Q: The target is region 4 of Methylophaga Sigma-70: MGKKLNRTAGKTRIETLQNQRKERIAKAGLLLERWGQQERVPVSDENELSEIDPDFIEDQMTAEVLSSLTAEQMRIVRQHWSAGHSAAEIAEMEEQPRNEIRQILGFVVEQVADKVLK
The starting nanobody, numbered sequentially like the target, is: ELQLVESGGGLVQAGGSLTVSCAASGFTLDFSFLHWSRQAPGKERELVATIAWNGRRLYADTVKGRFTISRDNAKNTLYLQMNSLKPEDTAMYYCARFAFLKSNSQYWGQGTQVTVSG

Modelled complex:
């Protein structure tokens, strides 16, 4: 009785925290995909200041995270999220190991998840 | 060192037009959230127009349709084109870089005076 309840409660809390992190990581990926789309086709809309919304704020915050990257990191970000290259293709273009490209992309996703969504 | 320097202010007749400029140094405009604010004597500073990293432009109700914010990334310069000027537009005009991320600082220029007579 106590064993079943305690293990279930502990497991549920761990699963909840893991699910929240997965959701932030997934949304950060979507924010970066949206950033890439807007880099390719800039927005020309004109609006009133009263029309600032949470999506506008998240998009600007995402750009601000990217502004802090090194030139190498930003080049890789553009190749992936703006130009649409896979990590394998980028590794060839940059003459770097594929795993290092994946680590850079993962780092950027985590920076967006932490600074924009947490 | 980050600097924002406004220029182009002056005396203009009501109904006239004027463009003020803001030269930026120490950062690029590409990822920045930039704005023009104004402060008339005895009043609080108010946000007039802003331009986001992706080119989206936002205006205060009192200036929409008359004022146009723009930027030239090659010249690292922000502009405010003011048409159909009214005496109530008389103010010191400031350009600024605003940041939504907590780690970034807000920077202001020294301002340029615009005086609308008539």
């Amino acid at each position: 009785m106590g064993k079943k309840l305690n293990r279930t409660a502990g497991k549920t809390r761990i699963e909840t925290l893991q699910n929240q992190r997965k959701e932030r990581i997934a949304k950060a990926g979507l924010l970066l995909e949206r950033w890439g789309q807007q880099e390719r086709v800039p927005v020309s809309d004109e609006n009133e200041l009263s029309e600032i919304d949470p999506d506008f704020i998240e998009d600007q915050m995402t750009a601000e995270v990217l502004s802090s990257l090194t030139a190498e990191q930003m080049r890789i970000v553009r190749q992936h999220w703006s130009a649409g290259h896979s990590a394998a293709e980028i590794a060839e273009m940059e003459e770097q190991p594929r795993n290092e490209i994946r680590q850079i992309l993962g780092f950027v996703v985590e920076q967006v998840a932490d600074k924009v969504l947490k | 060192e980050l600097q924002l320097v406004e220029s182009g202010g002056g005396l203009v007749q009501a109904g006239g037009s004027l463009t003020v400029s803001c030269a930026a140094s120490g950062f690029t405009l590409d990822f920045s959230f930039l704005h023009w604010s104004r402060q008339a004597p005895g009043k609080e500073r108010e946000l007039v127009a802003t331009i986001a990293w992706n080119g989206r432009r936002l205006y205060a109700d009192t200036v929409k349709g008359r004022f146009t914010i723009s930027r030239d990334n090659a010249k690292n310069t922000l502009y405010l084109q003011m048409n159909s000027l009214k005496p109530e537009d008389t103010a010191m005009y400031y350009c600024a870089r605003f940041a939504f991320l907590k780690s970034n600082s807000q920077y202001w220029g020294q301002g340029t005076q615009v005086t609308v007579s008539g």

A: All structures and binding outcomes here are computed estimates, not measurements.

Q: With Arg56His/Ala99Pro, would the binder hold the target more firmly?

A: No, less firmly, by prediction. Binder Arg56 lies against target Val43 and Phe56 and hydrogen-bonds to Asn47. The shorter histidine picks up target Ser44 but loses Phe56, while proline gives up Ala99's faint contact with target Glu64. Either swap could be responsible, and the start remains the running best.

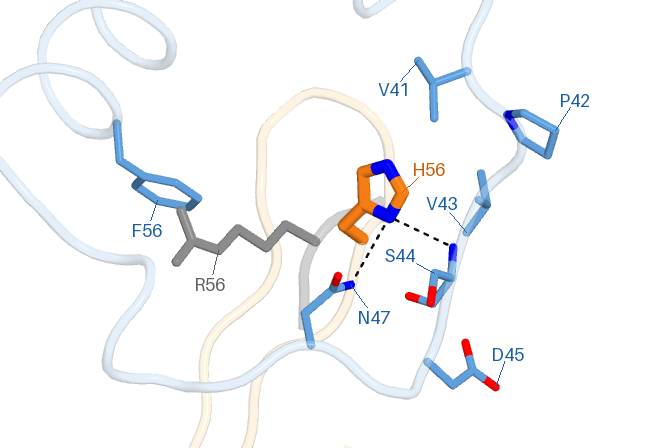
Arg56His, with the old side chain gray, the new one orange, and target residues including Val43, Ser44 and Phe56 blue. Dashes in these pictures mark polar contacts in a single prediction; only those that persist from model to model count as bonds in the text.

Q: My colleague thinks Leu58Lys binds more poorly than the running best. Is that so?

A: Yes, the prediction agrees. In the binder's CDR2 loop, Leu58 nestles among target Asn47, Glu48, Leu49, Ile52 and Phe56. Lysine retains only Leu49, and nearby backbone hydrogen bonds to target Val43 and Asn47 disappear. A charge probably suits this partly oily patch poorly.

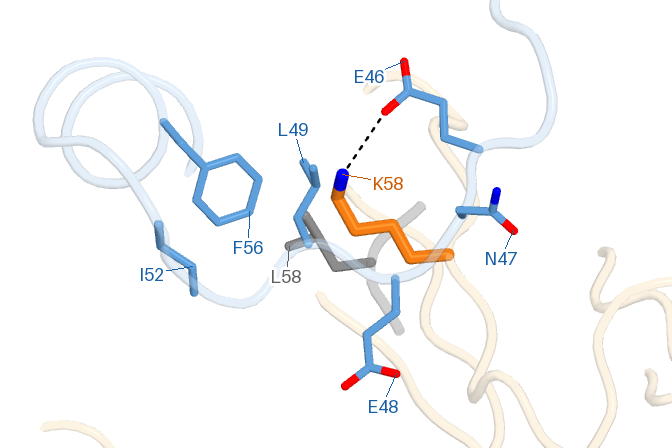
Leu58Lys beside target Leu49, Ile52 and Phe56.

Q: I need a binder at least as good as the running best. Does Phe33Thr/Phe100Lys clear that bar?

A: No, it is predicted to fall far short. Binder Phe33 in CDR1 and Phe100 in CDR3 both touch target Phe56 and Gln60, with Phe100 also covering Ile57 and Met61. The variant cannot be placed reliably, so its contacts are unknown. Polar replacements plausibly deprive this helix of hydrophobic cover.

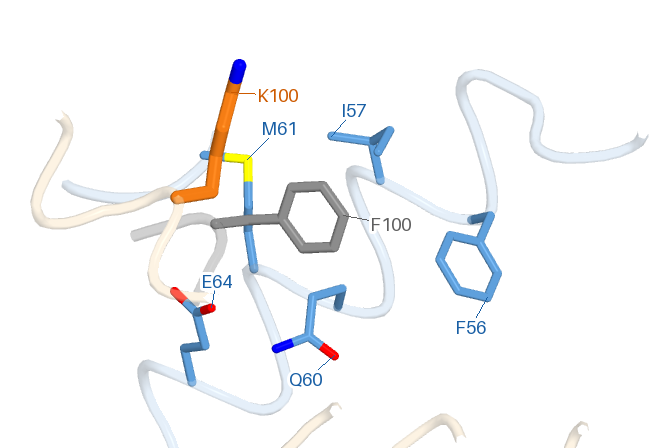
Phe100Lys with target Phe56, Ile57, Gln60 and Met61.

Q: If we swap in Arg57His, does the binder hold on any differently?

A: Yes, its modelled hold weakens. Arg57 in CDR2 rests against target Glu46 and forms a salt bridge with it, while its backbone pairs with target Asp45 and Asn47. Histidine, shorter and mostly uncharged, preserves only the Asn47 bond. Neighbouring binder contacts with target Val43 and Phe56 also suffer.

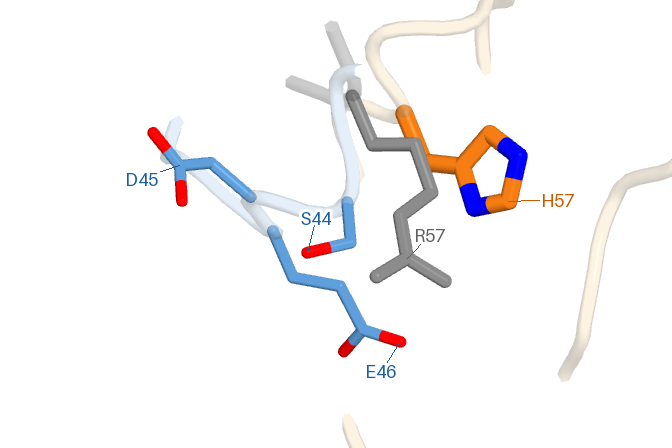
Arg57His near target Ser44, Asp45 and Glu46.

Q: Would Ala52Lys give a firmer grip?

A: No, the expected grip is far weaker. Ala52 in CDR2 sits against target Phe56, and no dependable binding arrangement emerges with lysine. There is probably too little room for a long, charged side chain.

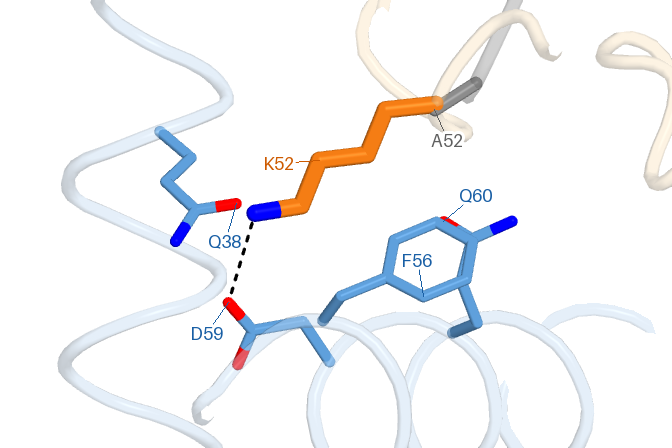
Ala52Lys with target Gln38, Phe56, Asp59 and Gln60.

Q: Does Trp53Tyr weaken binding, as my colleague suspects?

A: Yes, computed binding is weaker. Trp53 in CDR2 spans target Trp35, Gln38, Glu39, Gln60 and Ala63. Tyrosine keeps much of this, adding contact with target Asp59 and a hydrogen bond to Gln38. However, it loses Glu39, and binder Asn54 no longer nestles against target Val43. The broader tryptophan ring seems to fill the site better.

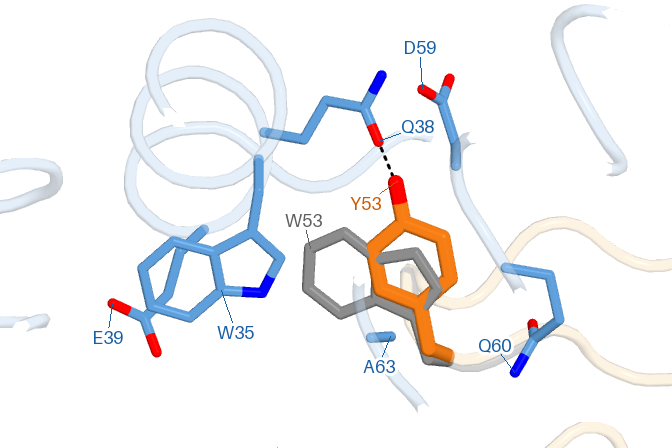
Trp53Tyr among target Trp35, Gln38, Glu39 and Gln60.

Q: Does Phe33Ile/Leu101Lys at least match the running best?

A: No, it falls far below it in the prediction. Binder Phe33 meets target Phe56 and Gln60, and Leu101 in CDR3 meets target Met61, Glu64, Val65 and Lys115. The variant's position is too uncertain to assign contacts. Lysine may be unwelcome beside hydrophobic residues and another lysine, but its effect cannot be separated from isoleucine's.

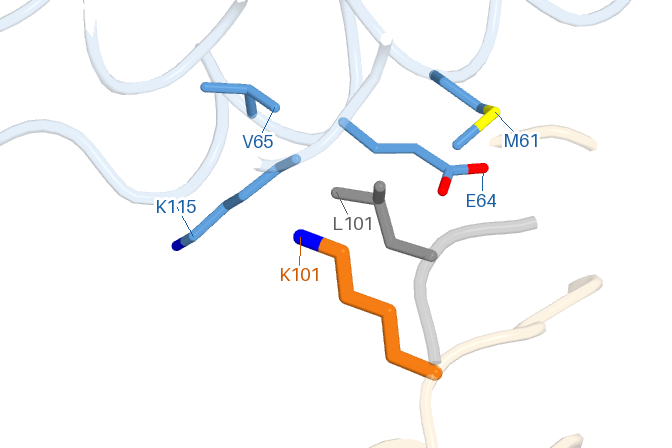
Leu101Lys laid onto the earlier design's pose, with target Met61, Glu64, Val65 and Lys115.

Q: Does Phe31Met/Arg57Leu change the binder's hold?

A: Yes, it is predicted to loosen. Phe31 in CDR1 touches target Ala63, Ser67 and Met74, and its backbone bonds to Gln60, whereas methionine finds no lasting contact. Leucine only grazes target residues Asn47 to Ser50, losing Arg57's salt bridge and backbone pairing. Both losses may matter.

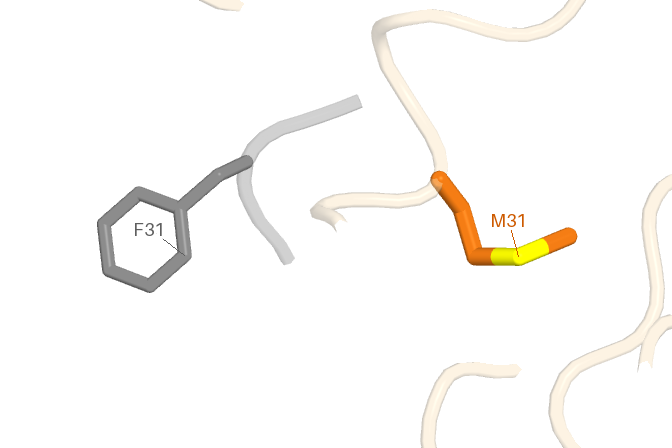
Phe31Met, with the old binder laid onto the new pose.

Q: Would the binder hold more firmly with Arg57Asn?

A: No, less firmly, as modelled. Asparagine keeps the backbone bond to target Asp45 but loses the one to Asn47, along with the Glu46 contacts. Binder Asn54 also loses its packing against target Val43. As with histidine, the missing positive charge is a likely cause.

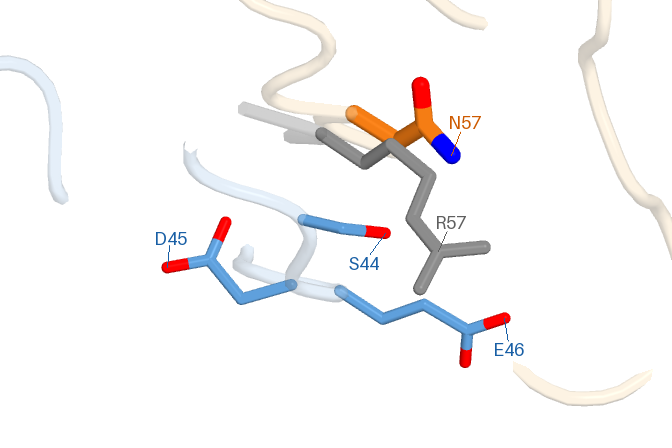
Arg57Asn near target Ser44, Asp45 and Glu46.

Q: My colleague expects poorer binding from Arg56Phe/Phe98Gly. Do you agree?

A: Yes, predicted binding is far poorer. Binder Arg56 contacts target Val43, Asn47 and Phe56, while Phe98 in CDR3 only brushes target Glu64. No trustworthy placement emerges for the variant. Glycine might make CDR3 too flexible, or a rigid ring might fit badly in place of arginine, but the contacts cannot settle this.

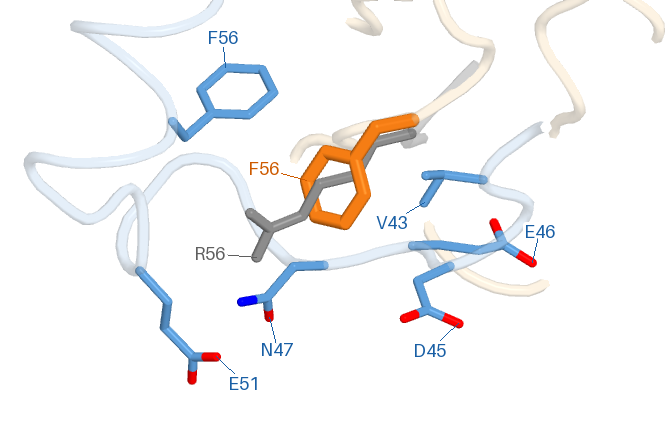
Binder swap Arg56Phe with target Val43, Asn47 and Phe56.

Q: Is Ala52Val at least as good as the running best?

A: No, it is computed to fall far short. Valine still touches target Phe56, but binder Arg56 loses that ring, and binder Asn54 loses its backbone bond to target Val43. Together with the lysine result, this suggests that even modest extra bulk here disturbs CDR2. No swap has been kept so far.

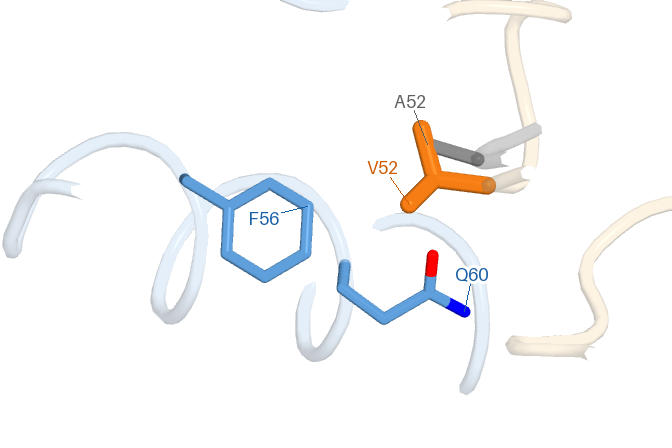
Ala52Val beside target Phe56 and Gln60.

Q: If we swap in Phe33Leu/Phe100Leu, is the hold any different?

A: Yes, it is predicted to hold better, and this design becomes the running best. Binder Leu33 retains target Phe56 and Gln60. Binder Leu100 lets go of Phe56 but keeps target Ile57, Gln60, Met61 and its backbone bond to Glu64. Binder Arg56 also gains a salt bridge to target Asp53. Smaller, still hydrophobic side chains may ease crowding around target Phe56, though neither swap can be credited alone.

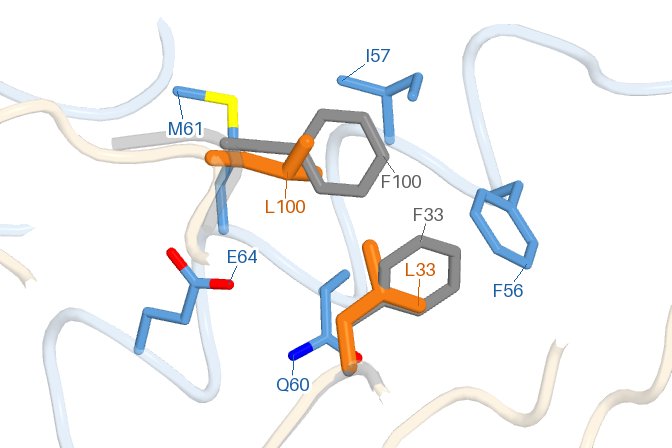
Phe33Leu/Phe100Leu with target Phe56, Ile57, Gln60 and Met61.

Q: Would adding Arg56Trp/Leu58Phe to that design make it hold more firmly?

A: No, far less firmly, by prediction. Tryptophan touches target Leu49 and Phe56 but gives up Val43 and the Asp53 salt bridge. Phenylalanine makes no stable contact where binder Leu58 was well surrounded. Hydrophobicity alone seems insufficient, and the larger rings may not fit.

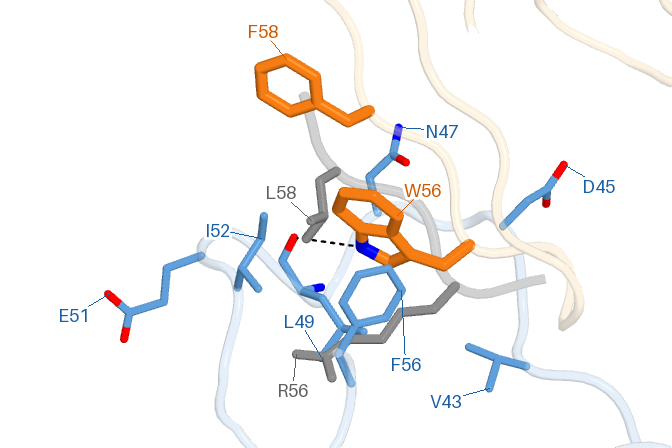
Arg56Trp/Leu58Phe with target Val43, Leu49, Ile52 and Phe56.

Q: My colleague thinks Ala99Val binds more poorly than the running best. Is that true?

A: No, it is predicted to bind more strongly, so it joins both leucine swaps in the running best. Like alanine, valine at this CDR3 position only skims target Glu64, so the contacts do not explain the gain. Its branched side chain might steady the loop.

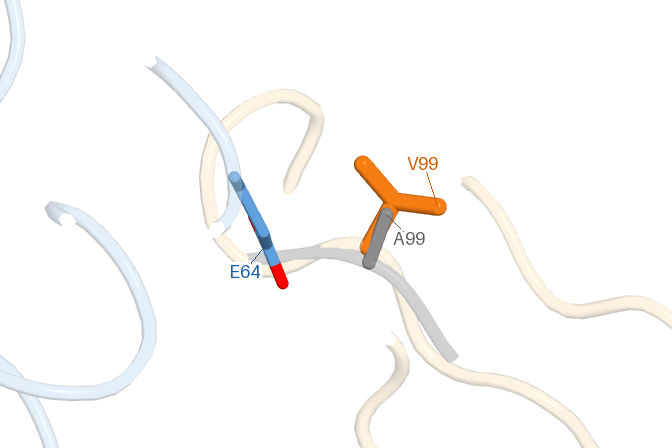
Ala99Val beside target Glu64.

Q: Does Phe31Ile/Arg56His clear this new bar?

A: No, it is expected to fall short and is not kept. Binder Phe31 now lies against target Leu66, Ser67 and Met74. Isoleucine keeps only Ser67 and the backbone bond to target Gln60. Histidine retains target Val43 and Phe56 and adds Asp45 and Asn47, but forfeits the Asp53 salt bridge. Lost hydrophobic contact, lost charge or both could explain it.

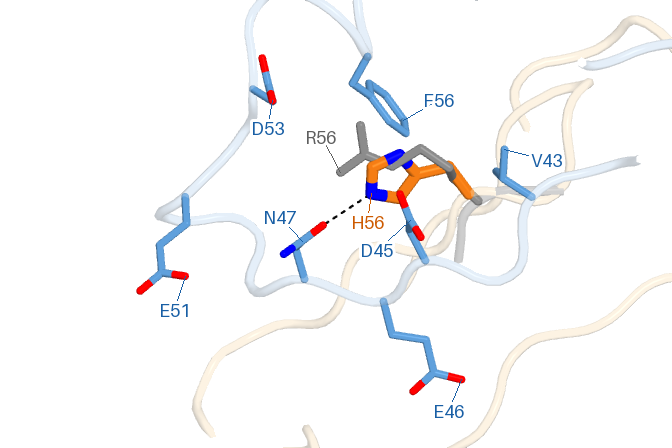
Arg56His with target Val43, Asp45, Asn47, Asp53 and Phe56.

Q: Does the binder hold on any differently with Arg57Thr?

A: Yes, its predicted hold is weaker, so the running best stands. Threonine preserves the backbone pairing with target Asp45 and Asn47 and adds a hydrogen bond to Asp45's backbone, but loses Glu46. Every replacement tried here loses that partner, which suggests that arginine's charge and reach matter beyond the backbone pairing.

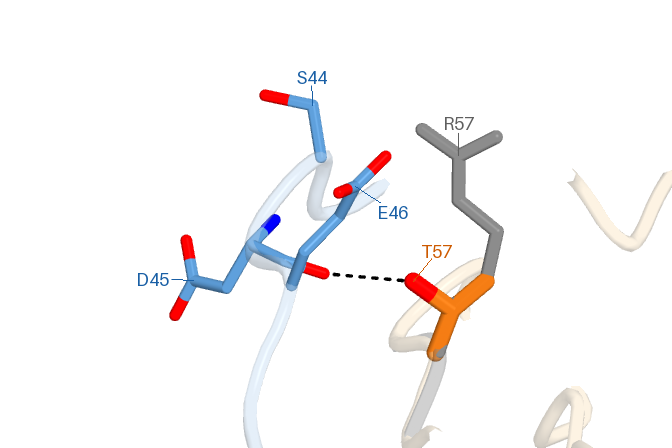
Arg57Thr near target Ser44, Asp45 and Glu46.

Q: Which design is best overall?

A: The one carrying Phe33Leu/Ala99Val/Phe100Leu, which is predicted to bind far better than the start and has a confidently modelled interface. Its sequence is: ELQLVESGGGLVQAGGSLTVSCAASGFTLDFSLLHWSRQAPGKERELVATIAWNGRRLYADTVKGRFTISRDNAKNTLYLQMNSLKPEDTAMYYCARFVLLKSNSQYWGQGTQVTVSG

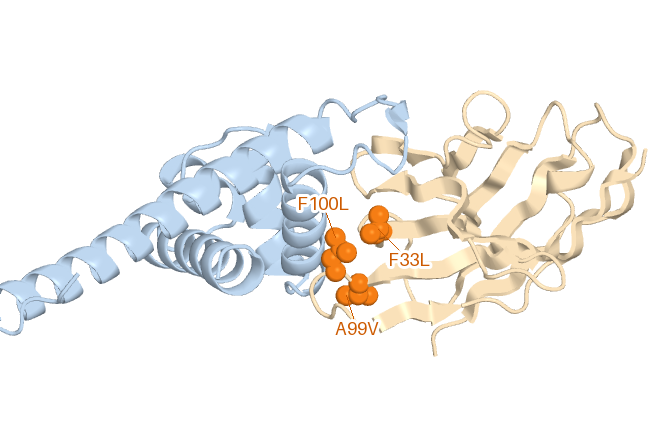
The final complex, with the target pale blue, the binder pale orange and the Phe33Leu/Ala99Val/Phe100Leu side chains as orange spheres.

Q: What does this target want from a binder?

A: The predictions favor well-sized hydrophobic side chains along the target's helical surface from Phe56 to Met74. On the binder, that means aromatic Phe31 and Trp53, a tiny Ala52, and leucines at 33, 100 and 101. Valine is favored at 99 despite scant contact. The evidence for 31, 33, 100 and 101 comes only from combined swaps.

They also favor a CDR2 whose backbone, at Asn54, Arg57 and Tyr59, pairs with the target stretch from Val43 to Leu49. Binder Leu58 fills the adjoining hydrophobic patch, while binder Arg56 and Arg57 offer long, positive side chains to target Asp53 and Glu46, respectively. They argue against enlarging binder position 52, shrinking 53, replacing either arginine, putting lysine into the hydrophobic contacts, or placing large rings at 56 and 58 together.